# A nanobody at the surface of an ABM domain

The target was an ABM domain-containing protein from an unclassified Chloroflexota bacterium: MGENNMVVVQNRITAPASMAERIEHGFGQHSNLNEQPGFVSFKLLKATQAPGVAEDEVLYIASTEWESMEAYEAWRSGDAFARAHSGGQGPMRATLEIFEVKVTR

The starting binder was a nanobody, numbered here sequentially along its chain: DVQLVESGGGSVQAGGSLRLSCAASGKSIDDYIMGWFRQAPGKEREGVAAGPSKYDPAYYADSVKGRFTVSLDNAENTVYLQMNSLKPEDTALYYCAALDLLSILGSGGGLYYYWGQGTQVTVSS

Folding the sequences together gives this model.
Amino acid sequence: MGENNMVVVQNRITAPASMAERIEHGFGQHSNLNEQPGFVSFKLLKATQAPGVAEDEVLYIASTEWESMEAYEAWRSGDAFARAHSGGQGPMRATLEIFEVKVTR
Amino acid sequence: DVQLVESGGGSVQAGGSLRLSCAASGKSIDDYIMGWFRQAPGKEREGVAAGPSKYDPAYYADSVKGRFTVSLDNAENTVYLQMNSLKPEDTALYYCAALDLLSILGSGGGLYYYWGQGTQVTVSS
Repeated sequence: MGENNMVVVQNRITAPASMAERIEHGFGQHSNLNEQPGFVSFKLLKATQAPGVAEDEVLYIASTEWESMEAYEAWRSGDAFARAHSGGQGPMRATLEIFEVKVTR
Repeated sequence: DVQLVESGGGSVQAGGSLRLSCAASGKSIDDYIMGWFRQAPGKEREGVAAGPSKYDPAYYADSVKGRFTVSLDNAENTVYLQMNSLKPEDTALYYCAALDLLSILGSGGGLYYYWGQGTQVTVSS
């Protein structure tokens, strides 16, 4: 059995369809993620078929893959922007899910 | 870090107008999704308007659509909220906000905004 401690961290983003270009541009900007120890990949996924998404909304998944949970936590805990906090009700919503990678082929 | 300072709040009678300004410093407003929020006493902070940008038109909450207009001045690094036909229910502390979209990746499940200190708008009947 090969050890696979990889995790996938997904931010599910729901936003008005009119914000789609800004979201794609924002996530297309370079960042220092490729330099982070244990970072594997980033993908911005746009839902083309998703139940429960309103016709005037878009759904994105901002997905990062990491060699381990420890690598992800080290990067997240080193964030110098701890002043930020959640806003109230706005047009964009985000939720987080974290997954262990159990099978790779 | 971006720092935001709101101004232009005050007291006005119902039906009146006010123009709020949000001066940004430290970073360009082009690097953020800019928005306006408000919070009445005992209520959650709610989004009022967002944008515009070169990528997106302005977005408005239904409760203010047709009465409020957002605009920006890139040369002054400033965002404006023009509020017309004000109603007593518009009474709130108004905040300018800047969302760094990439910060979502490290957020642990939230949208993180940079906030100003707010400017009070009071609409009397």

Let's look at the site. It took in the target's helix around R22 and F27, strand residues such as N11, F42 and A94, and a long loop from A80 to M92. Every structure and outcome here came from computation, with no laboratory measurement behind it. At each step, one or two swaps were made in the best design so far, which we'll call the reference.

## CDR3 and the neighboring binder loops

We began with Y113F. The binder's tyrosine lay against target G87 and shared a backbone hydrogen bond with H85. Built from the reference, this variant was the weaker predicted binder, and it had no reliable pose. Phenylalanine lacks only the hydroxyl, so the contacts did not explain the loss.

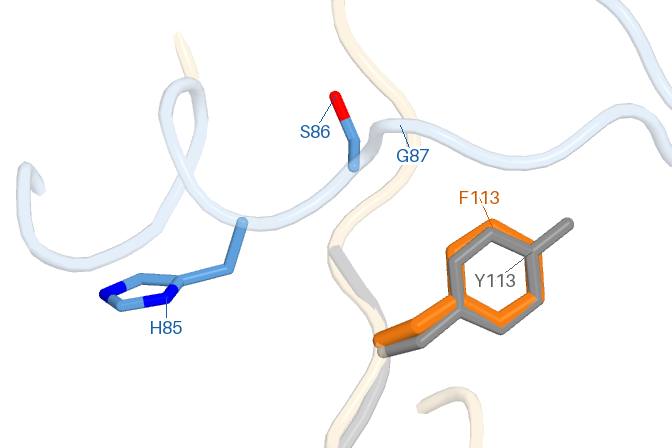
Y113F beside target H85, S86 and G87, with the old side chain gray, the new one orange and the target's residues blue. Only one of the repeated predictions is pictured each time, with dashes for its possible hydrogen bonds; the text follows the consensus of the predictions, so the two can differ.

Next came I104Y. The isoleucine packed against target N11, I13 and F27, and its backbone hydrogen-bonded to N11. The computed effect on binding was strongly negative. No convincing complex emerged, perhaps because a long aromatic ring could not fit where a compact aliphatic group had sat.

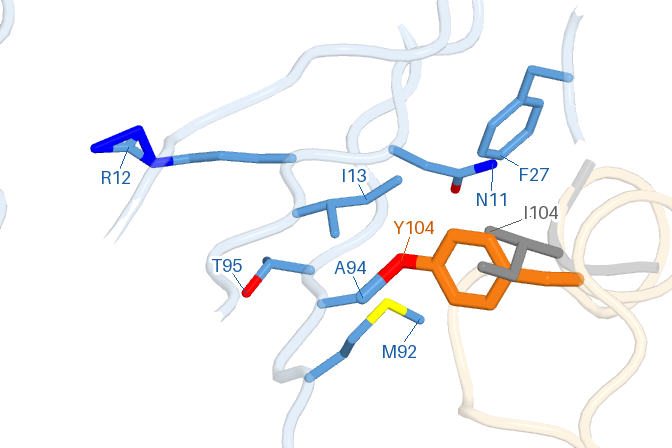
I104Y with target N11, I13 and F27.

L101P replaced a leucine resting on target I23, G26, F27 and M92. The swap was predicted to make the binder far inferior to the reference, and its placement became uncertain. Proline probably both shortened the reach to this hydrophobic patch and constrained the loop.

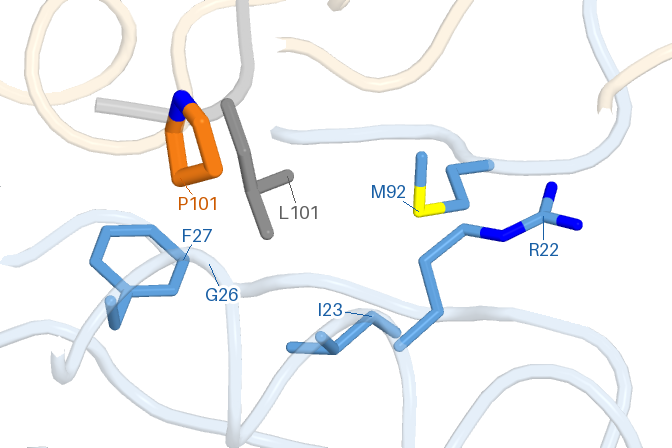
L101P with target I23, G26, F27 and M92.

The following step combined G109R and L111P. The glycine grazed target N11 and A94 through L96, while the leucine packed on M92, R93 and A94. The variant was modelled as the weaker binder and lacked a dependable pose. Either crowding by arginine or a proline kink beside the target's strand could have been responsible.

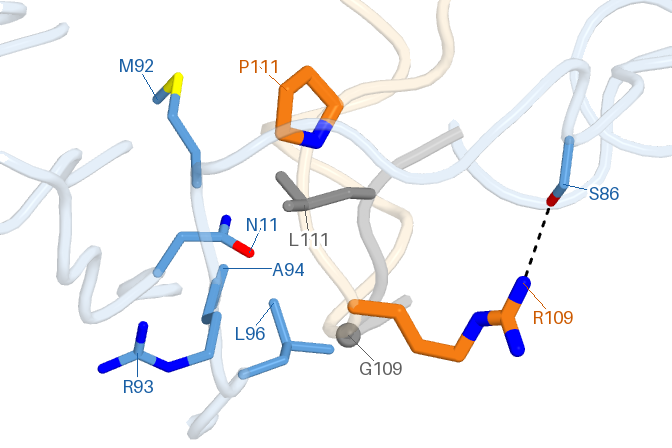
L111P and G109R with target N11, M92, R93, A94 and L96.

Then P57L, at a CDR2 proline that just brushed target S18, was paired with G109P, at that same glycine near A94. Their predicted effect on binding was negative, and the complex was left unresolved. The loop may have needed glycine's flexibility, but position 109 was never changed alone.

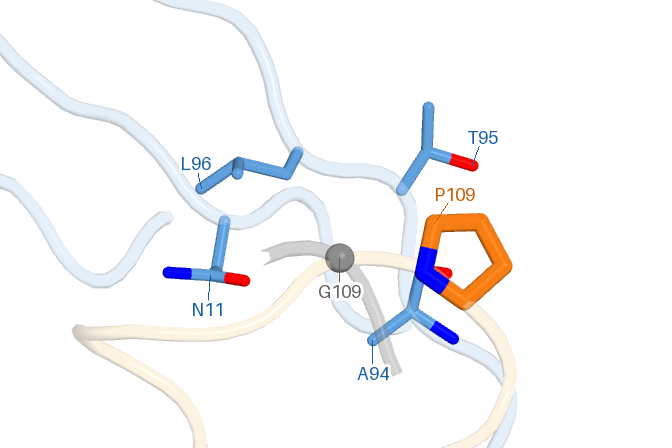
G109P with target N11, A94, T95 and L96.

L105F altered a leucine nestled against target F27 and F42. In the prediction, it made the binder much inferior to the reference. No trustworthy pose was found, which suggested that this hydrophobic pocket had too little room for a ring.

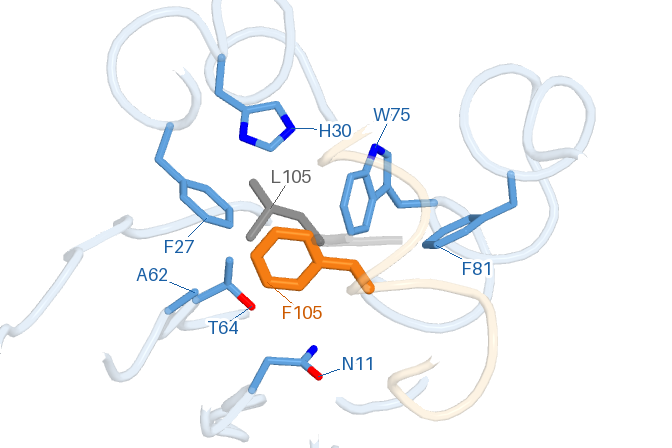
L105F with target F27, A62, T64 and W75.

Y59K and L101Q came together. The tyrosine lay on target P16 and P91, and the leucine on the patch around F27. This variant was expected to be by far the weaker binder, and it could not be placed with confidence. Both swaps brought polar groups to nonpolar surfaces, so either might have done the damage.

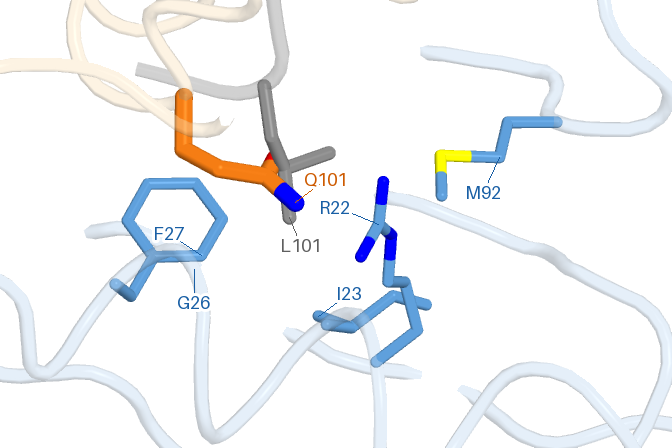
L101Q with target I23, G26, F27 and M92.

We moved outward with Y32E and G108H. The CDR1 tyrosine skimmed target R22, and the glycine skimmed R76 and L96. The modelled effect on binding was negative. The new histidine packed on target R76 and binder S103 reached target F81, but the glutamate found no steady partner. Added contacts evidently did not guarantee a gain, though neither swap could be singled out.

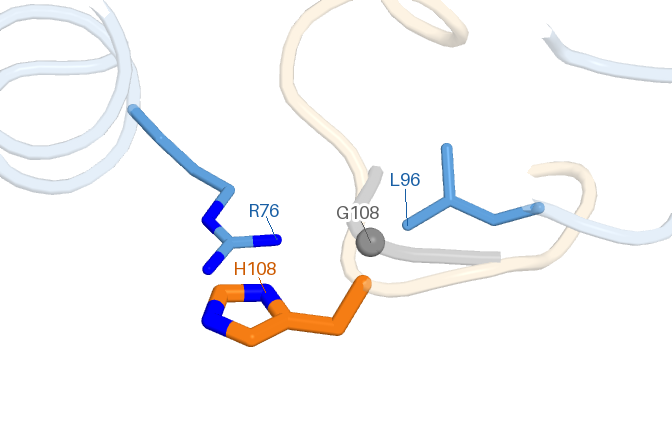
G108H with target R76 and L96.

## Around the target's helix and the pocket beside it

D56S changed a CDR2 aspartate that packed on target M19 and R22. It was predicted to make the binder superior to the reference, and so became the new reference. Serine stayed against R22, the backbone of binder G51 gained a hydrogen bond to that arginine, and binder Y59 reached M19, although binder L101 lost touch with M92. The aspartate had formed no salt bridge, so a smaller, neutral residue may simply have let the loop settle closer.

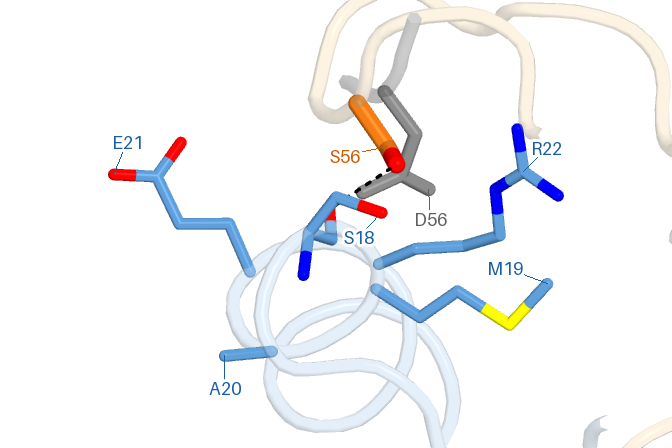
D56S with target S18, M19, E21 and R22.

Next door, Y55H replaced a ring lying across target E21, R22 and H25. Built from the reference, it was the weaker binder by computation. Histidine kept E21 and H25 and hydrogen-bonded to the latter, but no longer packed on R22. Tyrosine's broader coverage of the helix was probably worth more.

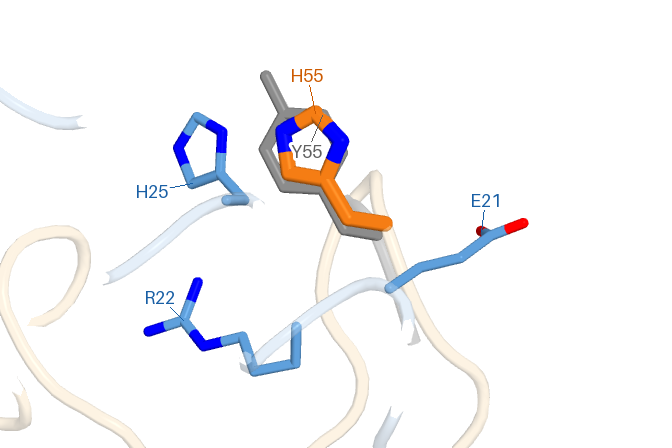
Y55H with target E21, R22 and H25.

With L105I we returned to the leucine that now touched target F27, F42 and W75. The expected effect on binding was sharply negative, and no clear pose remained. Isoleucine is the same size but branches nearer the backbone. Taken with phenylalanine, this suggested a pocket selective for shape as well as hydrophobicity.

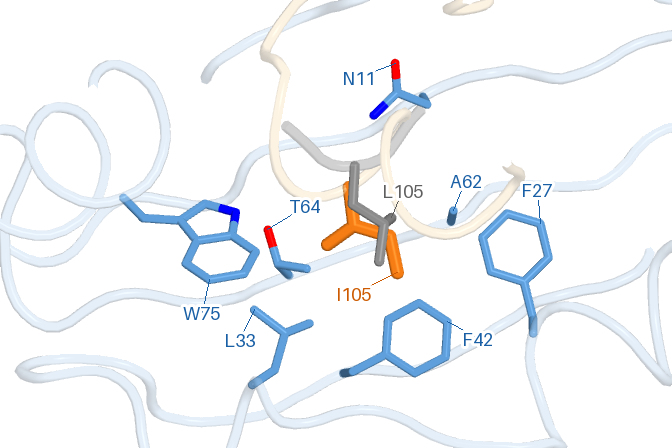
L105I with target F27, F42 and W75.

L99I made the same exchange at a leucine only lightly touching target M92. The prediction put it far below the reference, with no settled binding mode. So faint a contact could not account for that; perhaps the leucine supported the fold of CDR3.

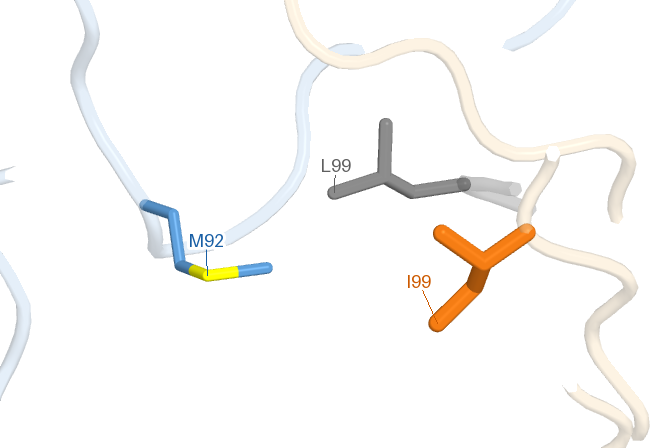
L99I with target M92.

G51R replaced the glycine whose backbone bonded to target R22. The variant came out as the weaker predicted binder. The arginine made no lasting target contact. Binder D31 and P52 took up backbone bonds to R22, and P52 met M19, but binder Y55 lost its packing on E21 and H25, and Y59 left M19. The bulky side chain seemed to have displaced CDR2.

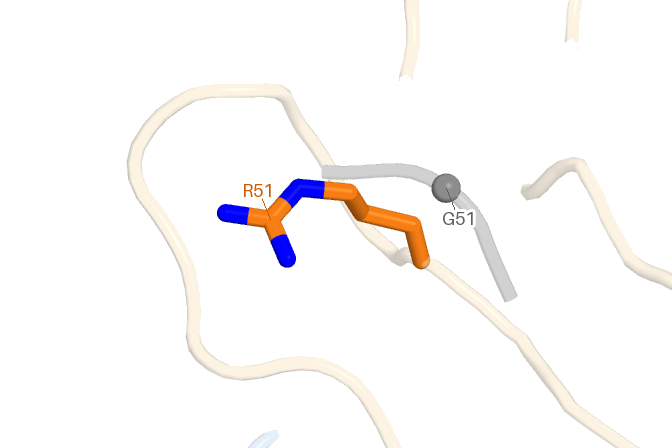
G51R, with no target residue near enough to be drawn.

## The target's long loop and the hydrophobic patch

Y112F removed the hydroxyl from a tyrosine lying along target A84, H85 and S86. Its computed effect on binding was negative. The ring now packed on target F81 and A82, and binder L99 packed on M92. A purely nonpolar side chain may have suited this stretch of loop less well.

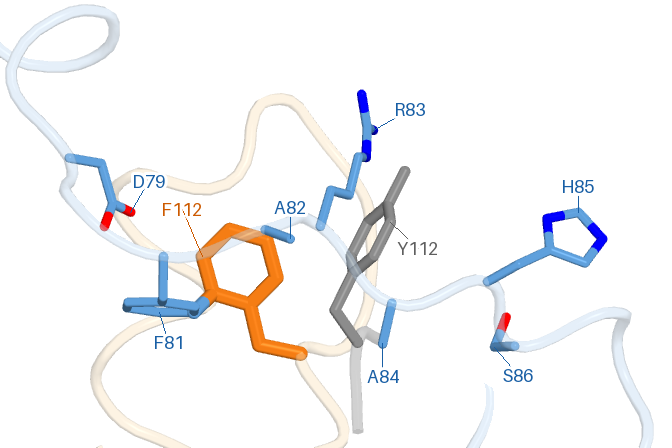
Y112F with target F81, A82, A84, H85 and S86.

Y112D put an acid in place of the same tyrosine. It was predicted to make the binder superior to the reference, and was carried forward. Aspartate packed on target A80 and R83 and formed a salt bridge with R83. Binder G106 gained a backbone bond with target S77, while binder S107 met target A80 and binder L102 met target G26. Binder L111 and W115 lost their packing on target R93 and H85, respectively. A short polar group apparently fitted this loop better than a ring.

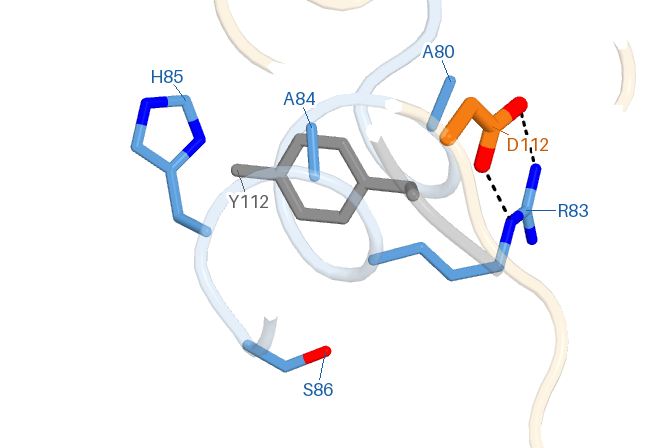
Y112D with target A80, R83, A84 and H85.

I33Q and L105E followed. The isoleucine rested on target R22, and the leucine sat among F27, F42, T64 and W75. This variant was modelled as much the weaker binder, without a credible pose. Burying a charge in that pocket was a likely cost, though the glutamine's share was unknown.

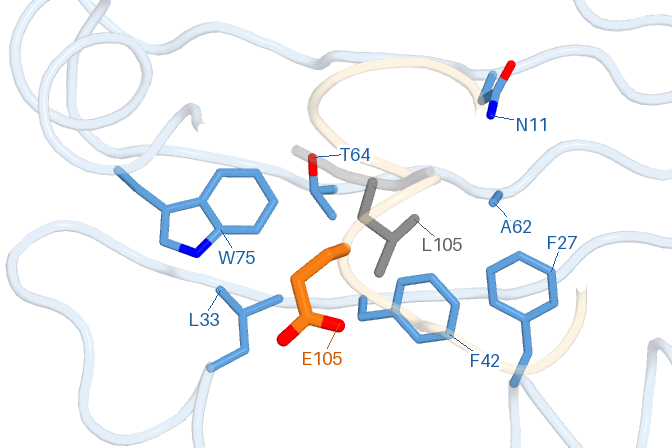
L105E with target F27, F42, T64 and W75.

Then came L101I with D112N. The leucine touched target I23, G26 and F27, and the aspartate held the salt bridge to R83. The predicted effect on binding was positive, and the pair entered the reference. Isoleucine covered G26, F27 and M92, while asparagine gave up the bridge, packed on A84 and H85, and hydrogen-bonded to the S86 backbone. Binder I104 regained target I13 and F27, and binder W115 bonded to the H85 backbone, while the contacts just gained by binder L102, G106 and S107 disappeared. Neither swap could claim the credit alone, but a charge at 112 appeared dispensable.

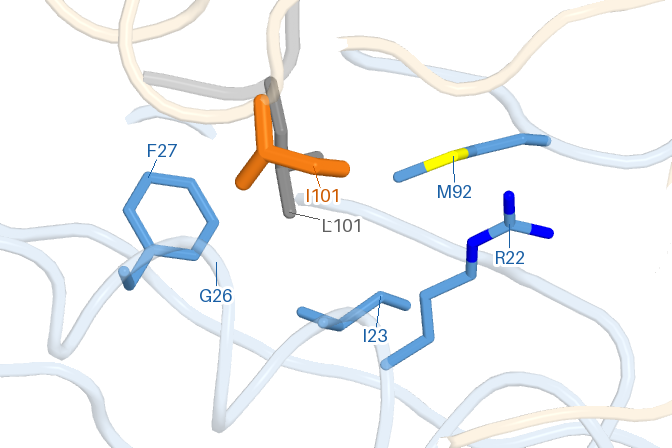
L101I with target I23, G26, F27 and M92.

I33A and Y114G trimmed an isoleucine on target R22 and a tyrosine on R83 and A84. Together they were expected to leave the binder far inferior to the reference, and no firm pose survived. Lost packing at either spot, or a looser backbone at 114, could have been the cause.

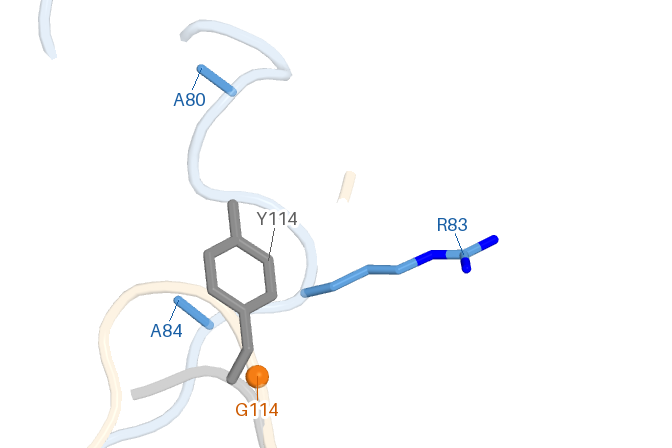
Y114G, laid onto the earlier design's pose, with target A80, R83 and A84.

## The interface as a whole

The best design differed from the start by D56S, L101I and Y112N: DVQLVESGGGSVQAGGSLRLSCAASGKSIDDYIMGWFRQAPGKEREGVAAGPSKYSPAYYADSVKGRFTVSLDNAENTVYLQMNSLKPEDTALYYCAALDILSILGSGGGLNYYWGQGTQVTVSS

It had a confidently modelled interface and was predicted to bind far better than the starting nanobody.

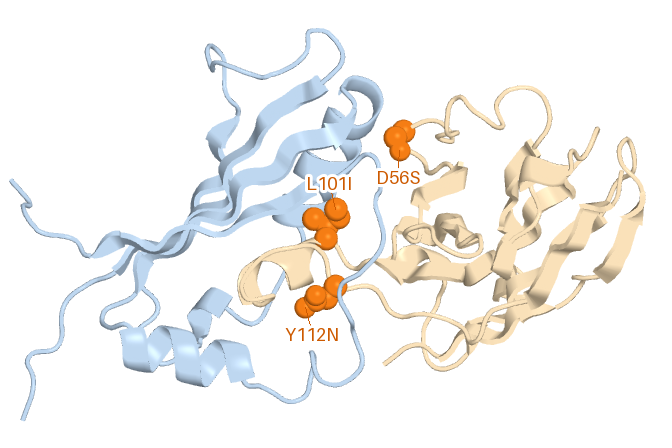
The final complex, with the target pale blue, the binder pale orange and the side chains that differ from the start as orange spheres.

So what did this target want? The predictions favored an aliphatic CDR3 core around target F27: leucine or isoleucine at binder position 101, isoleucine at 104 and leucine at 105, with L99 kept nearby. Along the target's helix, they favored tyrosine at binder position 55, a small neutral serine at 56 and glycine at 51. Against the long loop, they favored a short polar residue at binder position 112, followed by Y113 bonding through its backbone to target H85. Binder I33, Y59, G109, L111 and Y114 also looked worth keeping, though they were changed only in paired swaps.

The predictions disfavored rings at 104 and 105, proline within CDR3, bulk at 51 and, less certainly, polar groups in the hydrophobic core. Even leucine to isoleucine was very costly at 99 and 105, so here shape seemed to matter as much as chemical class.